Biochemist: The target is phosphoglycolate phosphatase from Enterococcus, or possibly one domain of it.

Target sequence: MFDSYIWDFDGTLFDTYPIMLDSMMKALEDRQVVADPKAVYRLLKEKSSKALTEKYHLDFREFSDDFHQYETLDTRQPVTFDHVYDTLTQLKQQGSKHYILTHRTIASTRELLVKEGMLEFLKKTLGAWHSSSSLPTALS

Starting minibinder: QPLKTNEPPEPEDGVTIVQIGFDPKTGEYVFYAEYPKKSDLKEIQKAVNEALKLGKPTYTKDKKFPILINPANYFQ

The two are predicted to dock like this:
Amino acid sequence: MFDSYIWDFDGTLFDTYPIMLDSMMKALEDRQVVADPKAVYRLLKEKSSKALTEKYHLDFREFSDDFHQYETLDTRQPVTFDHVYDTLTQLKQQGSKHYILTHRTIASTRELLVKEGMLEFLKKTLGAWHSSSSLPTALS
Amino acid sequence: QPLKTNEPPEPEDGVTIVQIGFDPKTGEYVFYAEYPKKSDLKEIQKAVNEALKLGKPTYTKDKKFPILINPANYFQ
Repeated sequence: MFDSYIWDFDGTLFDTYPIMLDSMMKALEDRQVVADPKAVYRLLKEKSSKALTEKYHLDFREFSDDFHQYETLDTRQPVTFDHVYDTLTQLKQQGSKHYILTHRTIASTRELLVKEGMLEFLKKTLGAWHSSSSLPTALS
Repeated sequence: QPLKTNEPPEPEDGVTIVQIGFDPKTGEYVFYAEYPKKSDLKEIQKAVNEALKLGKPTYTKDKKFPILINPANYFQ
């Protein structure tokens, strides 16, 4: 049991990889790079988008800008993984502090949490419970 | 930018979002938060930098912050 938890966002709280992979494949196609989607997916899961650009000799910033633009055009909603709500509820009810670590902007991350209904869920479960407390000062 | 007040507001939503950025000049990760309590942010930054350097989960000095909890690790 821990007083505080730090959660990764992409690939942990939200399954963002299907949209990200599809967007990256479009940006690779624009550059006439022939790549196996399964190989690209493994590289993203095991290493990073930076490793992808190194493998295919791409400019990281230009490639990143292009696939992020494709991501904004994709109308699918990222979803949480199974049981994330139950896990968060169980841990938050134990008085722990929760932090979400993300490479995304704070504003865009908050918007995804809102669209999924996770922010309202956390607010109902935890926010009002501790409204009179200045800090999570669980007396051990 | 650090907050100008001594007492940051509590997050309404029960979570604090921490944005991680990378400074290519220093080769270090930089952290931003809506409600940075300076001590908390410094501990998070230190623990995350250590976890990324090691390539595996780590903890803060006092073992209070598990870093990079992956839900798949809970459900596998």

Structural biologist: All structures and binding effects here are computed predictions; none is measured.

Biochemist: The first step is P11D in the binder. Is it likely to hurt the interaction?

Structural biologist: Yes, it is predicted to hurt. Binder P11 sits in a loop with no stable target contact, and with aspartate the complex cannot be modelled reliably. No lost contact explains that. The starting design remains the current lead.

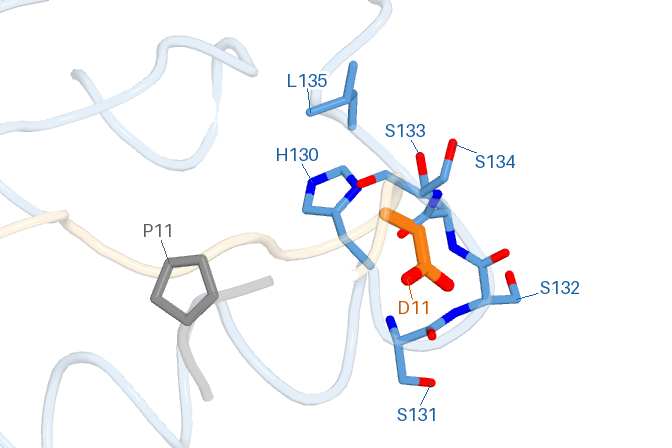
P11D overlaid on the earlier pose near target H130 to L135, with the old side chain gray, the new one orange and target residues blue. In every panel, a dashed line is a polar contact in that particular model; some don't hold up in repeat predictions, and the text doesn't count them.

Biochemist: Would E10T/I20L loosen the binder's grip?

Structural biologist: Yes, predicted binding weakens, so both are dropped. Binder loop residue E10 has no lasting contact, while I20, in the first strand, rests against target L101 and H103 and pairs its backbone with T102. The variant has no dependable pose, and neither mutation can be blamed alone.

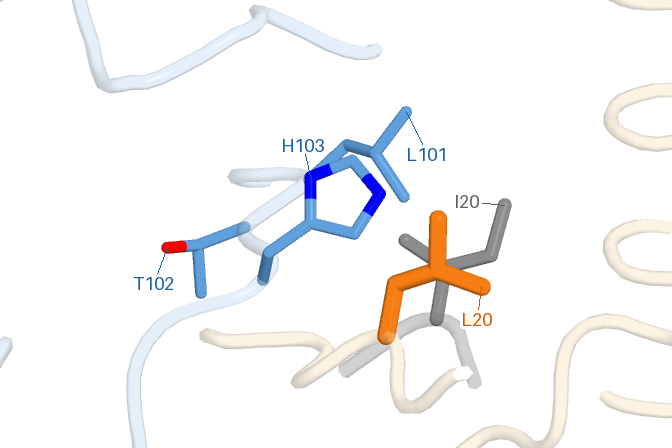
I20L beside target L101, T102 and H103.

Biochemist: Is E10D/T16V a stronger binder than the current lead?

Structural biologist: No, it is predicted to be equivalent and isn't kept. Binder position 10 still has no steady partner. At position 16, valine preserves threonine's backbone hydrogen bonds to target H98 and I100 and its packing against Y99. Both side chains are beta-branched and suit a strand, so the hydroxyl seems dispensable.

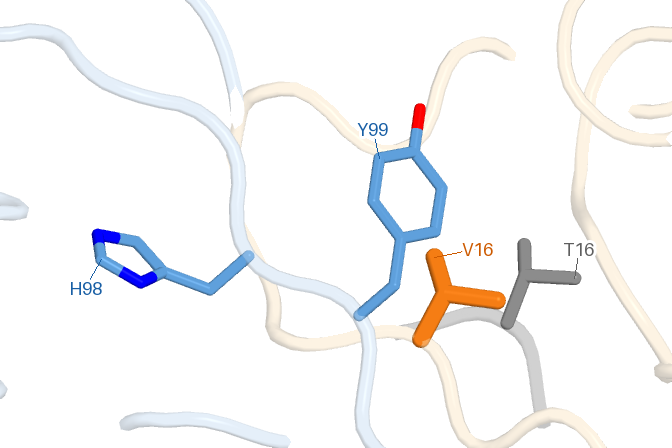
T16V with target H98 and Y99.

Biochemist: Is I20S bad news for binding?

Structural biologist: No, the prediction is neutral, and the lead stands. Serine gives up the packing against target L101 and H103, but retains the backbone pairing with T102 and adds a side-chain hydrogen bond to that residue's backbone. The pose shifts too, so gains and losses may cancel.

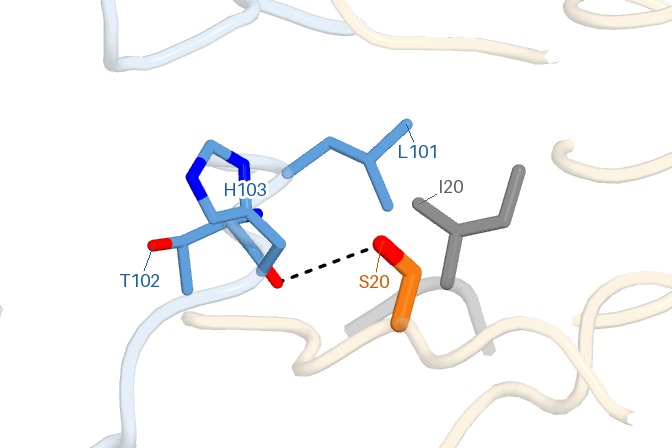
I20S next to target L101, T102 and H103.

Biochemist: Rank F75L against the current lead: which binds more strongly?

Structural biologist: Neither; they look equivalent as modelled, so F75 stays. This binder loop residue has no consistent contact, and leucine only grazes target S48 and K50. Neither hydrophobic side chain appears to contribute much.

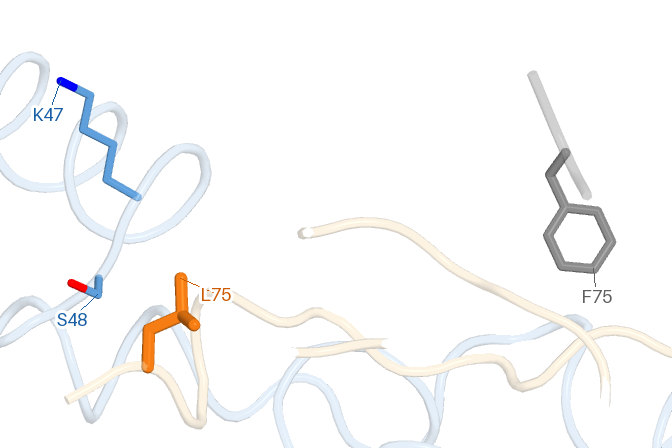
F75L near target K47 and S48, with the old binder overlaid on the new pose.

Biochemist: Is E34Y likely to harm the interaction?

Structural biologist: Yes, predicted binding falls, and the mutation is discarded. Binder E34, in the second strand, lies against target I106 and forms a salt bridge with R110. Tyrosine is bulkier and uncharged, either of which might explain why the variant finds no convincing placement.

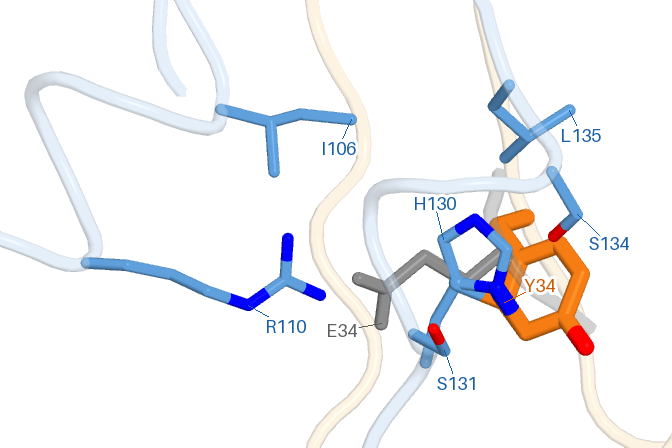
E34Y with nearby target residues, including I106 and R110.

Biochemist: Would V18R weaken the grip?

Structural biologist: Yes, the predicted loss is large, so valine stays. Binder V18, in the first strand, makes backbone hydrogen bonds to target I100 and T102 and packs against L101. With arginine, the pose becomes uncertain. A long, charged side chain probably fits poorly against that leucine amid the paired strands.

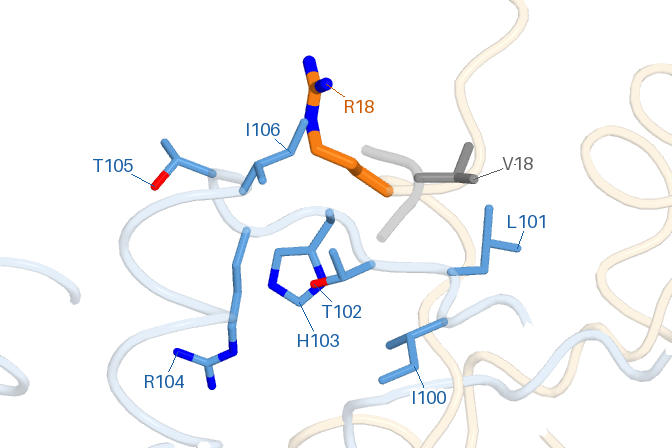
V18R overlaid on the earlier pose beside target I100 to I106.

Biochemist: Is F65M stronger than the current lead?

Structural biologist: Yes, it is predicted to be stronger and becomes the current lead. Binder F65, in the third strand, presses against target S4, I6 and Y99, whereas methionine only brushes F2 and S4. The pose shifts: binder P11 reaches target K123, and binder V15 gains packing with target H98 and a backbone bond to F121. Binder D13 loses its salt bridge to target R110. The flexible methionine may let the rest of the binder settle better.

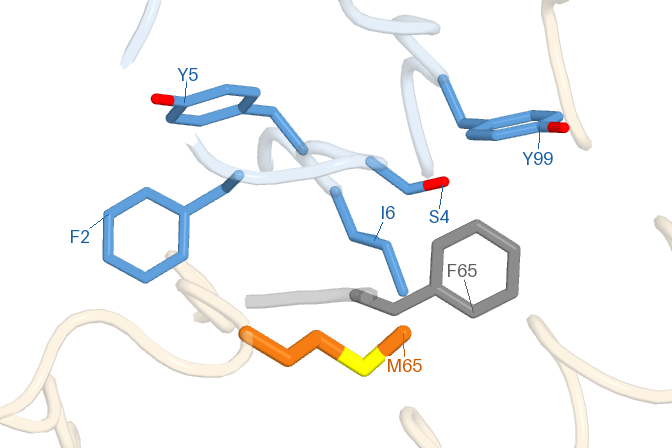
F65M among target F2, S4, Y5, I6 and Y99.

Biochemist: Does D62T spell trouble for binding?

Structural biologist: Yes, predicted binding suffers, so it is left out. Neither residue holds a target contact from this loop. The pose moves, however, and binder P11 and V15 lose the contacts they just gained, which suggests an indirect cost.

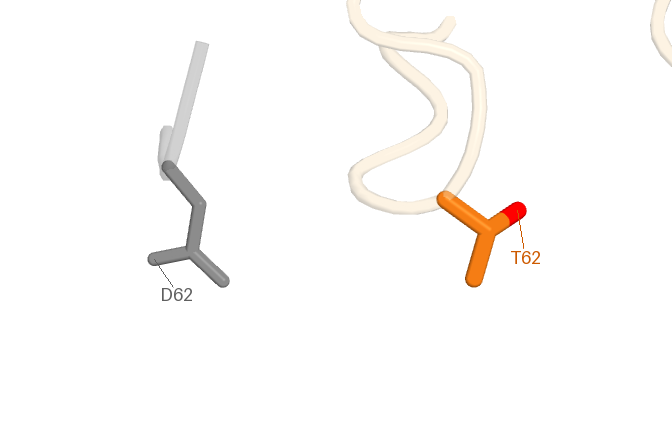
D62T with the old binder overlaid on the new pose and no target residue close enough to draw.

Biochemist: Which binds more strongly, Q19I/K63N or the current lead?

Structural biologist: The lead, by a wide predicted margin. Binder Q19, in the first strand, lies along target R104, T105 and I106 and hydrogen-bonds to the I106 backbone. Binder K63, in a loop, just skims target F2. The variant cannot be placed reliably. Isoleucine cannot make glutamine's side-chain bond, a plausible cause, but this step doesn't separate the mutations.

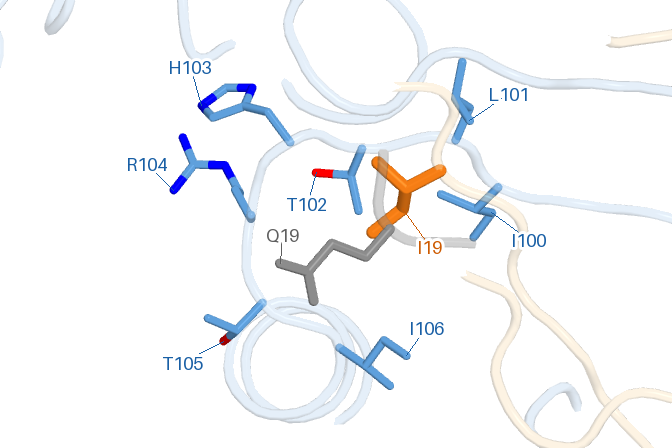
Q19I overlaid on the earlier pose along target I100 to I106.

Biochemist: Should I expect N73F to hurt the interaction?

Structural biologist: Yes, severely, according to the prediction, so the lead is unchanged. Binder loop residue N73 hydrogen-bonds to target D8, Y17 and the backbone of D10. Phenylalanine yields no trustworthy pose, perhaps because its large nonpolar ring can satisfy none of those polar partners.

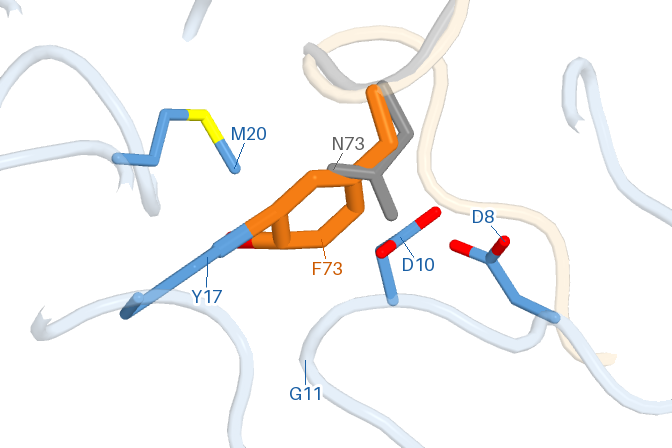
N73F near target D8, D10, G11, Y17 and M20.

Biochemist: Would Y74E hurt the binder's hold?

Structural biologist: Yes, it is expected to weaken binding and is set aside. Binder Y74, in the same loop, both packs against and hydrogen-bonds to target D8 and L101. Glutamate makes a backbone bond to target H103 but puts a negative charge beside D8. Binder N70 and N73 also lose their bonds to that aspartate, consistent with repulsion disturbing the loop.

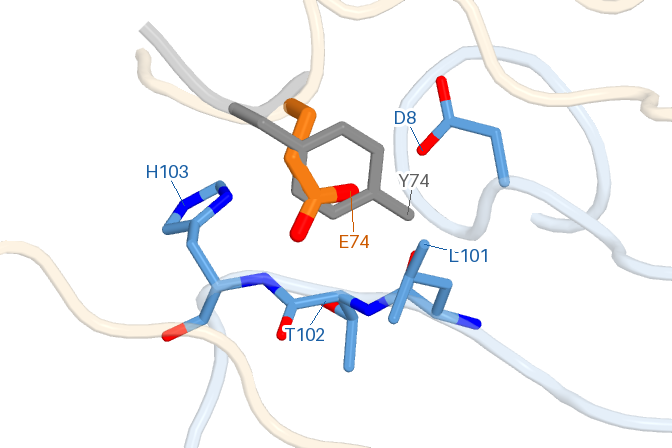
Y74E beside target D8 and L101 to H103, with the old binder overlaid on the new pose.

Biochemist: Does E7F bind more strongly than the current lead?

Structural biologist: No, it is predicted to be far weaker and is dropped. Binder E7 is a loop residue with no regular target partner, yet phenylalanine leaves the complex without a reliable pose. The contacts don't explain it.

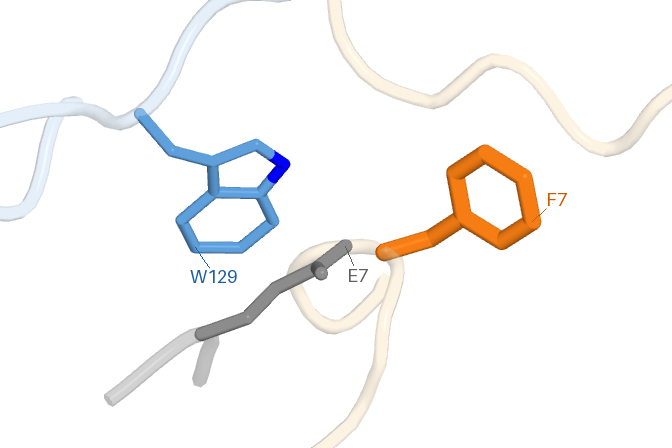
E7F overlaid on the earlier pose near target W129.

Biochemist: Is K64M bad news?

Structural biologist: Yes, computed binding suffers badly, so lysine stays. Binder K64 only grazes target F2 from its loop, and the methionine variant has no clear placement. Losing the charge may matter, but so faint a contact can't account for the drop.

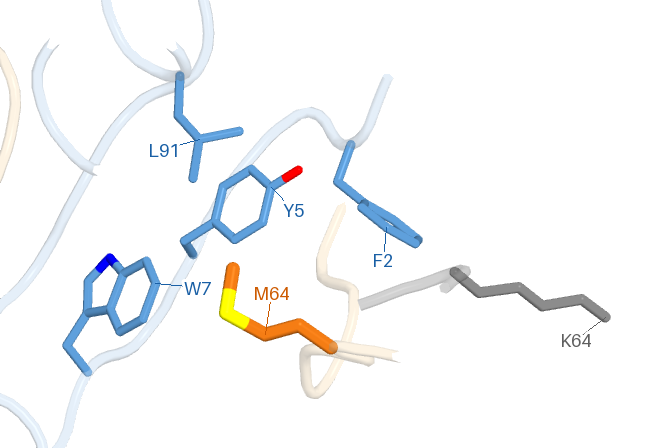
K64M overlaid on the earlier pose near target F2, Y5, W7 and L91.

Biochemist: How does Y32D/F75Y rank against the current lead?

Structural biologist: They look equivalent in the predictions, and neither mutation is kept. In the binder's second strand, Y32 packs against target S132, while aspartate just reaches target I106. Binder position 75 loses a faint touch on target F60. In the shifted pose, binder E12 and D13 gain salt bridges to target K123 and R110, possibly offsetting contacts lost by binder P11 and V15.

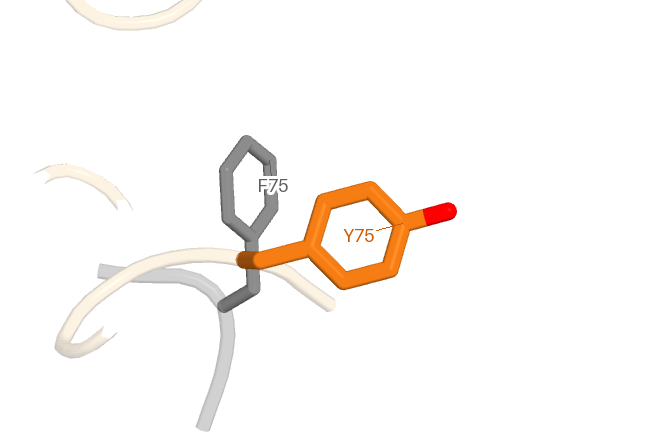
F75Y with the old binder overlaid on the new pose and no target residue within drawing range.

Biochemist: Is P66A likely to damage the interaction?

Structural biologist: No, it is predicted to help, and it joins F65M in the current lead. Alanine keeps proline's packing against target F2 and Y5 and adds backbone hydrogen bonds with S4 and I6. Binder K64 also pairs with target S4, though binder P11 and V15 lose contacts as the pose shifts. Proline has no backbone NH to donate, so replacing it probably lets the third strand pair more fully.

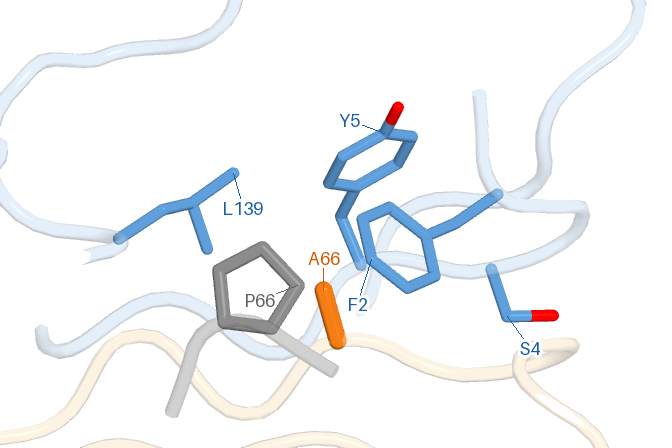
P66A with target F2, S4, Y5 and L139.

Biochemist: Would P11D/I69F weaken the grip?

Structural biologist: No, predicted binding improves greatly, and both enter the current lead. Binder loop residue I69 packs against target D8 and L101; phenylalanine keeps those and reaches I6, plausibly covering the hydrophobic patch better. Unlike the proline before it, binder D11 lies against target K123 and hydrogen-bonds to the K124 backbone. Binder V15 regains target H98 and F121, while binder V48 loses target I6 and L101. Neither mutation gets sole credit: P11D alone is unfavorable in the starting design, but may act differently here.

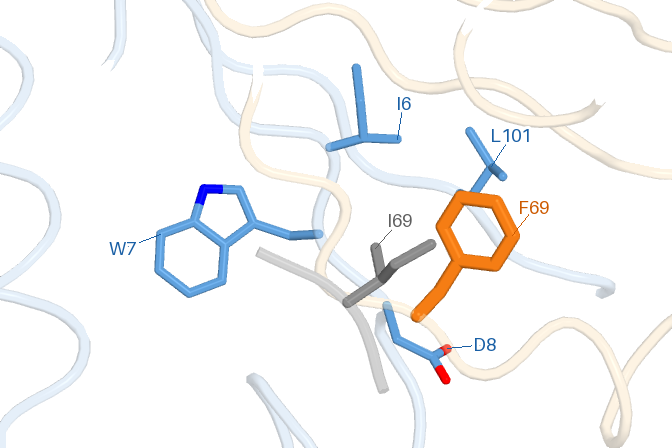
I69F among target I6, W7, D8 and L101.

Biochemist: Is D40W a stronger binder than the current lead?

Structural biologist: No, it is modelled as much weaker, so aspartate stays. Binder D40, in the first helix, packs against and hydrogen-bonds to target Y99 and forms a salt bridge with K123. Tryptophan retains only the packing, and binder D11 loses its hold on target K123 and K124. Bulk seems a poor substitute for those polar links.

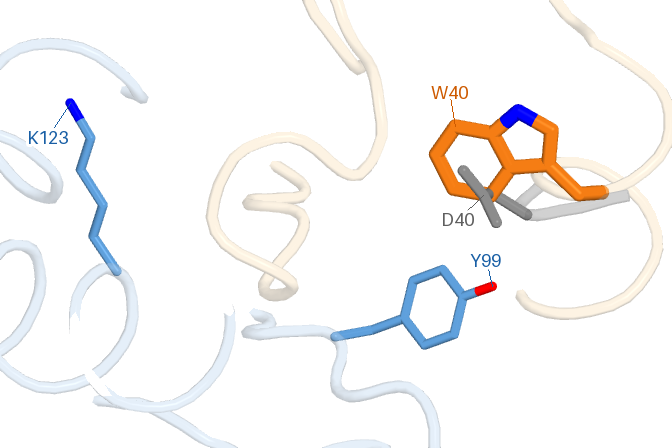
D40W beside target Y99 and K123.

Biochemist: Is Y32L bad for binding?

Structural biologist: Yes, predicted binding drops sharply, and it isn't kept. Both side chains only brush target I106, but the pose shifts, separating binder D11 from target K123 and K124, and binder D13 from target K92. Local contacts don't explain this, and since Y32D/F75Y is tolerated in an earlier lead, I can't infer that the position needs a ring.

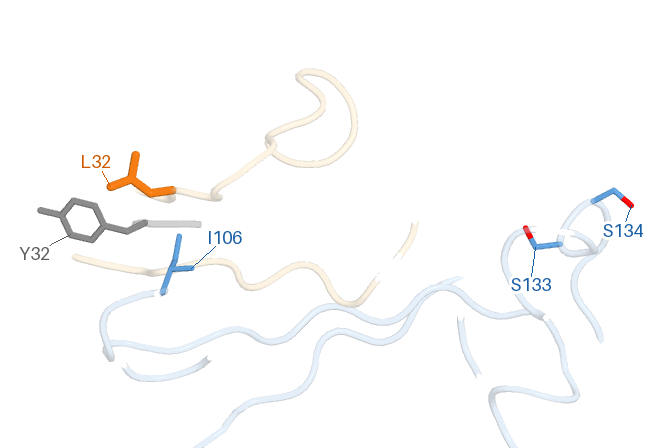
Y32L near target I106, S133 and S134.

Biochemist: Which design is best overall?

Structural biologist: The one carrying P11D/F65M/P66A/I69F. It is predicted to bind far better than the start, with a confidently modelled interface.

Final sequence: QPLKTNEPPEDEDGVTIVQIGFDPKTGEYVFYAEYPKKSDLKEIQKAVNEALKLGKPTYTKDKKMAILFNPANYFQ

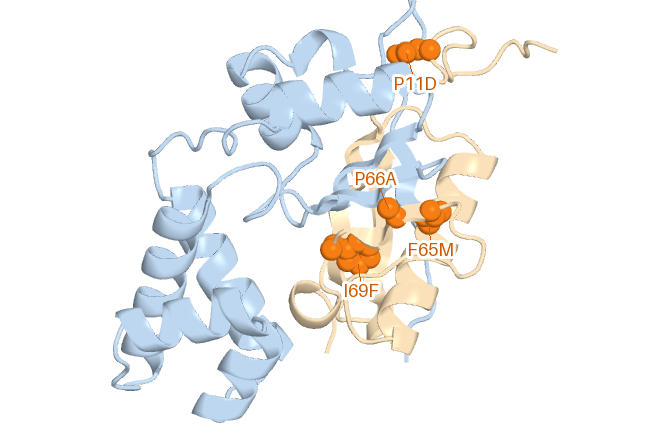
The whole final complex, with the target pale blue, the binder pale orange and the P11D/F65M/P66A/I69F side chains as orange spheres.

Biochemist: What does this target want from a binder?

Structural biologist: The predictions favor backbone pairing along two target strands. Binder positions 16, 18 and 20 pair with target H98, I100 and T102, while binder 64, 66 and 68 pair along target D3 to D8. On the first stretch, they favor a compact hydrophobic residue at binder 18 and possibly glutamine at 19, with valine tolerated at 16 and serine at 20. On the second, they prefer methionine to phenylalanine at binder 65 and alanine to proline at 66.

Around those strands, they favor binder F69 over target I6 and L101, together with binder D11 by target K123. They also favor a small acidic residue at binder 40 for target Y99 and K123, and keeping binder E34 and the hydrogen-bonding N73 and Y74.

They disfavor arginine at binder 18, aromatic replacements at 34, 40 and 73, and a negative charge at 74 facing target D8. E7F, Y32L, D62T and K64M also lower predicted binding despite little direct contact, so a position at the edge of the interface is not necessarily free to change.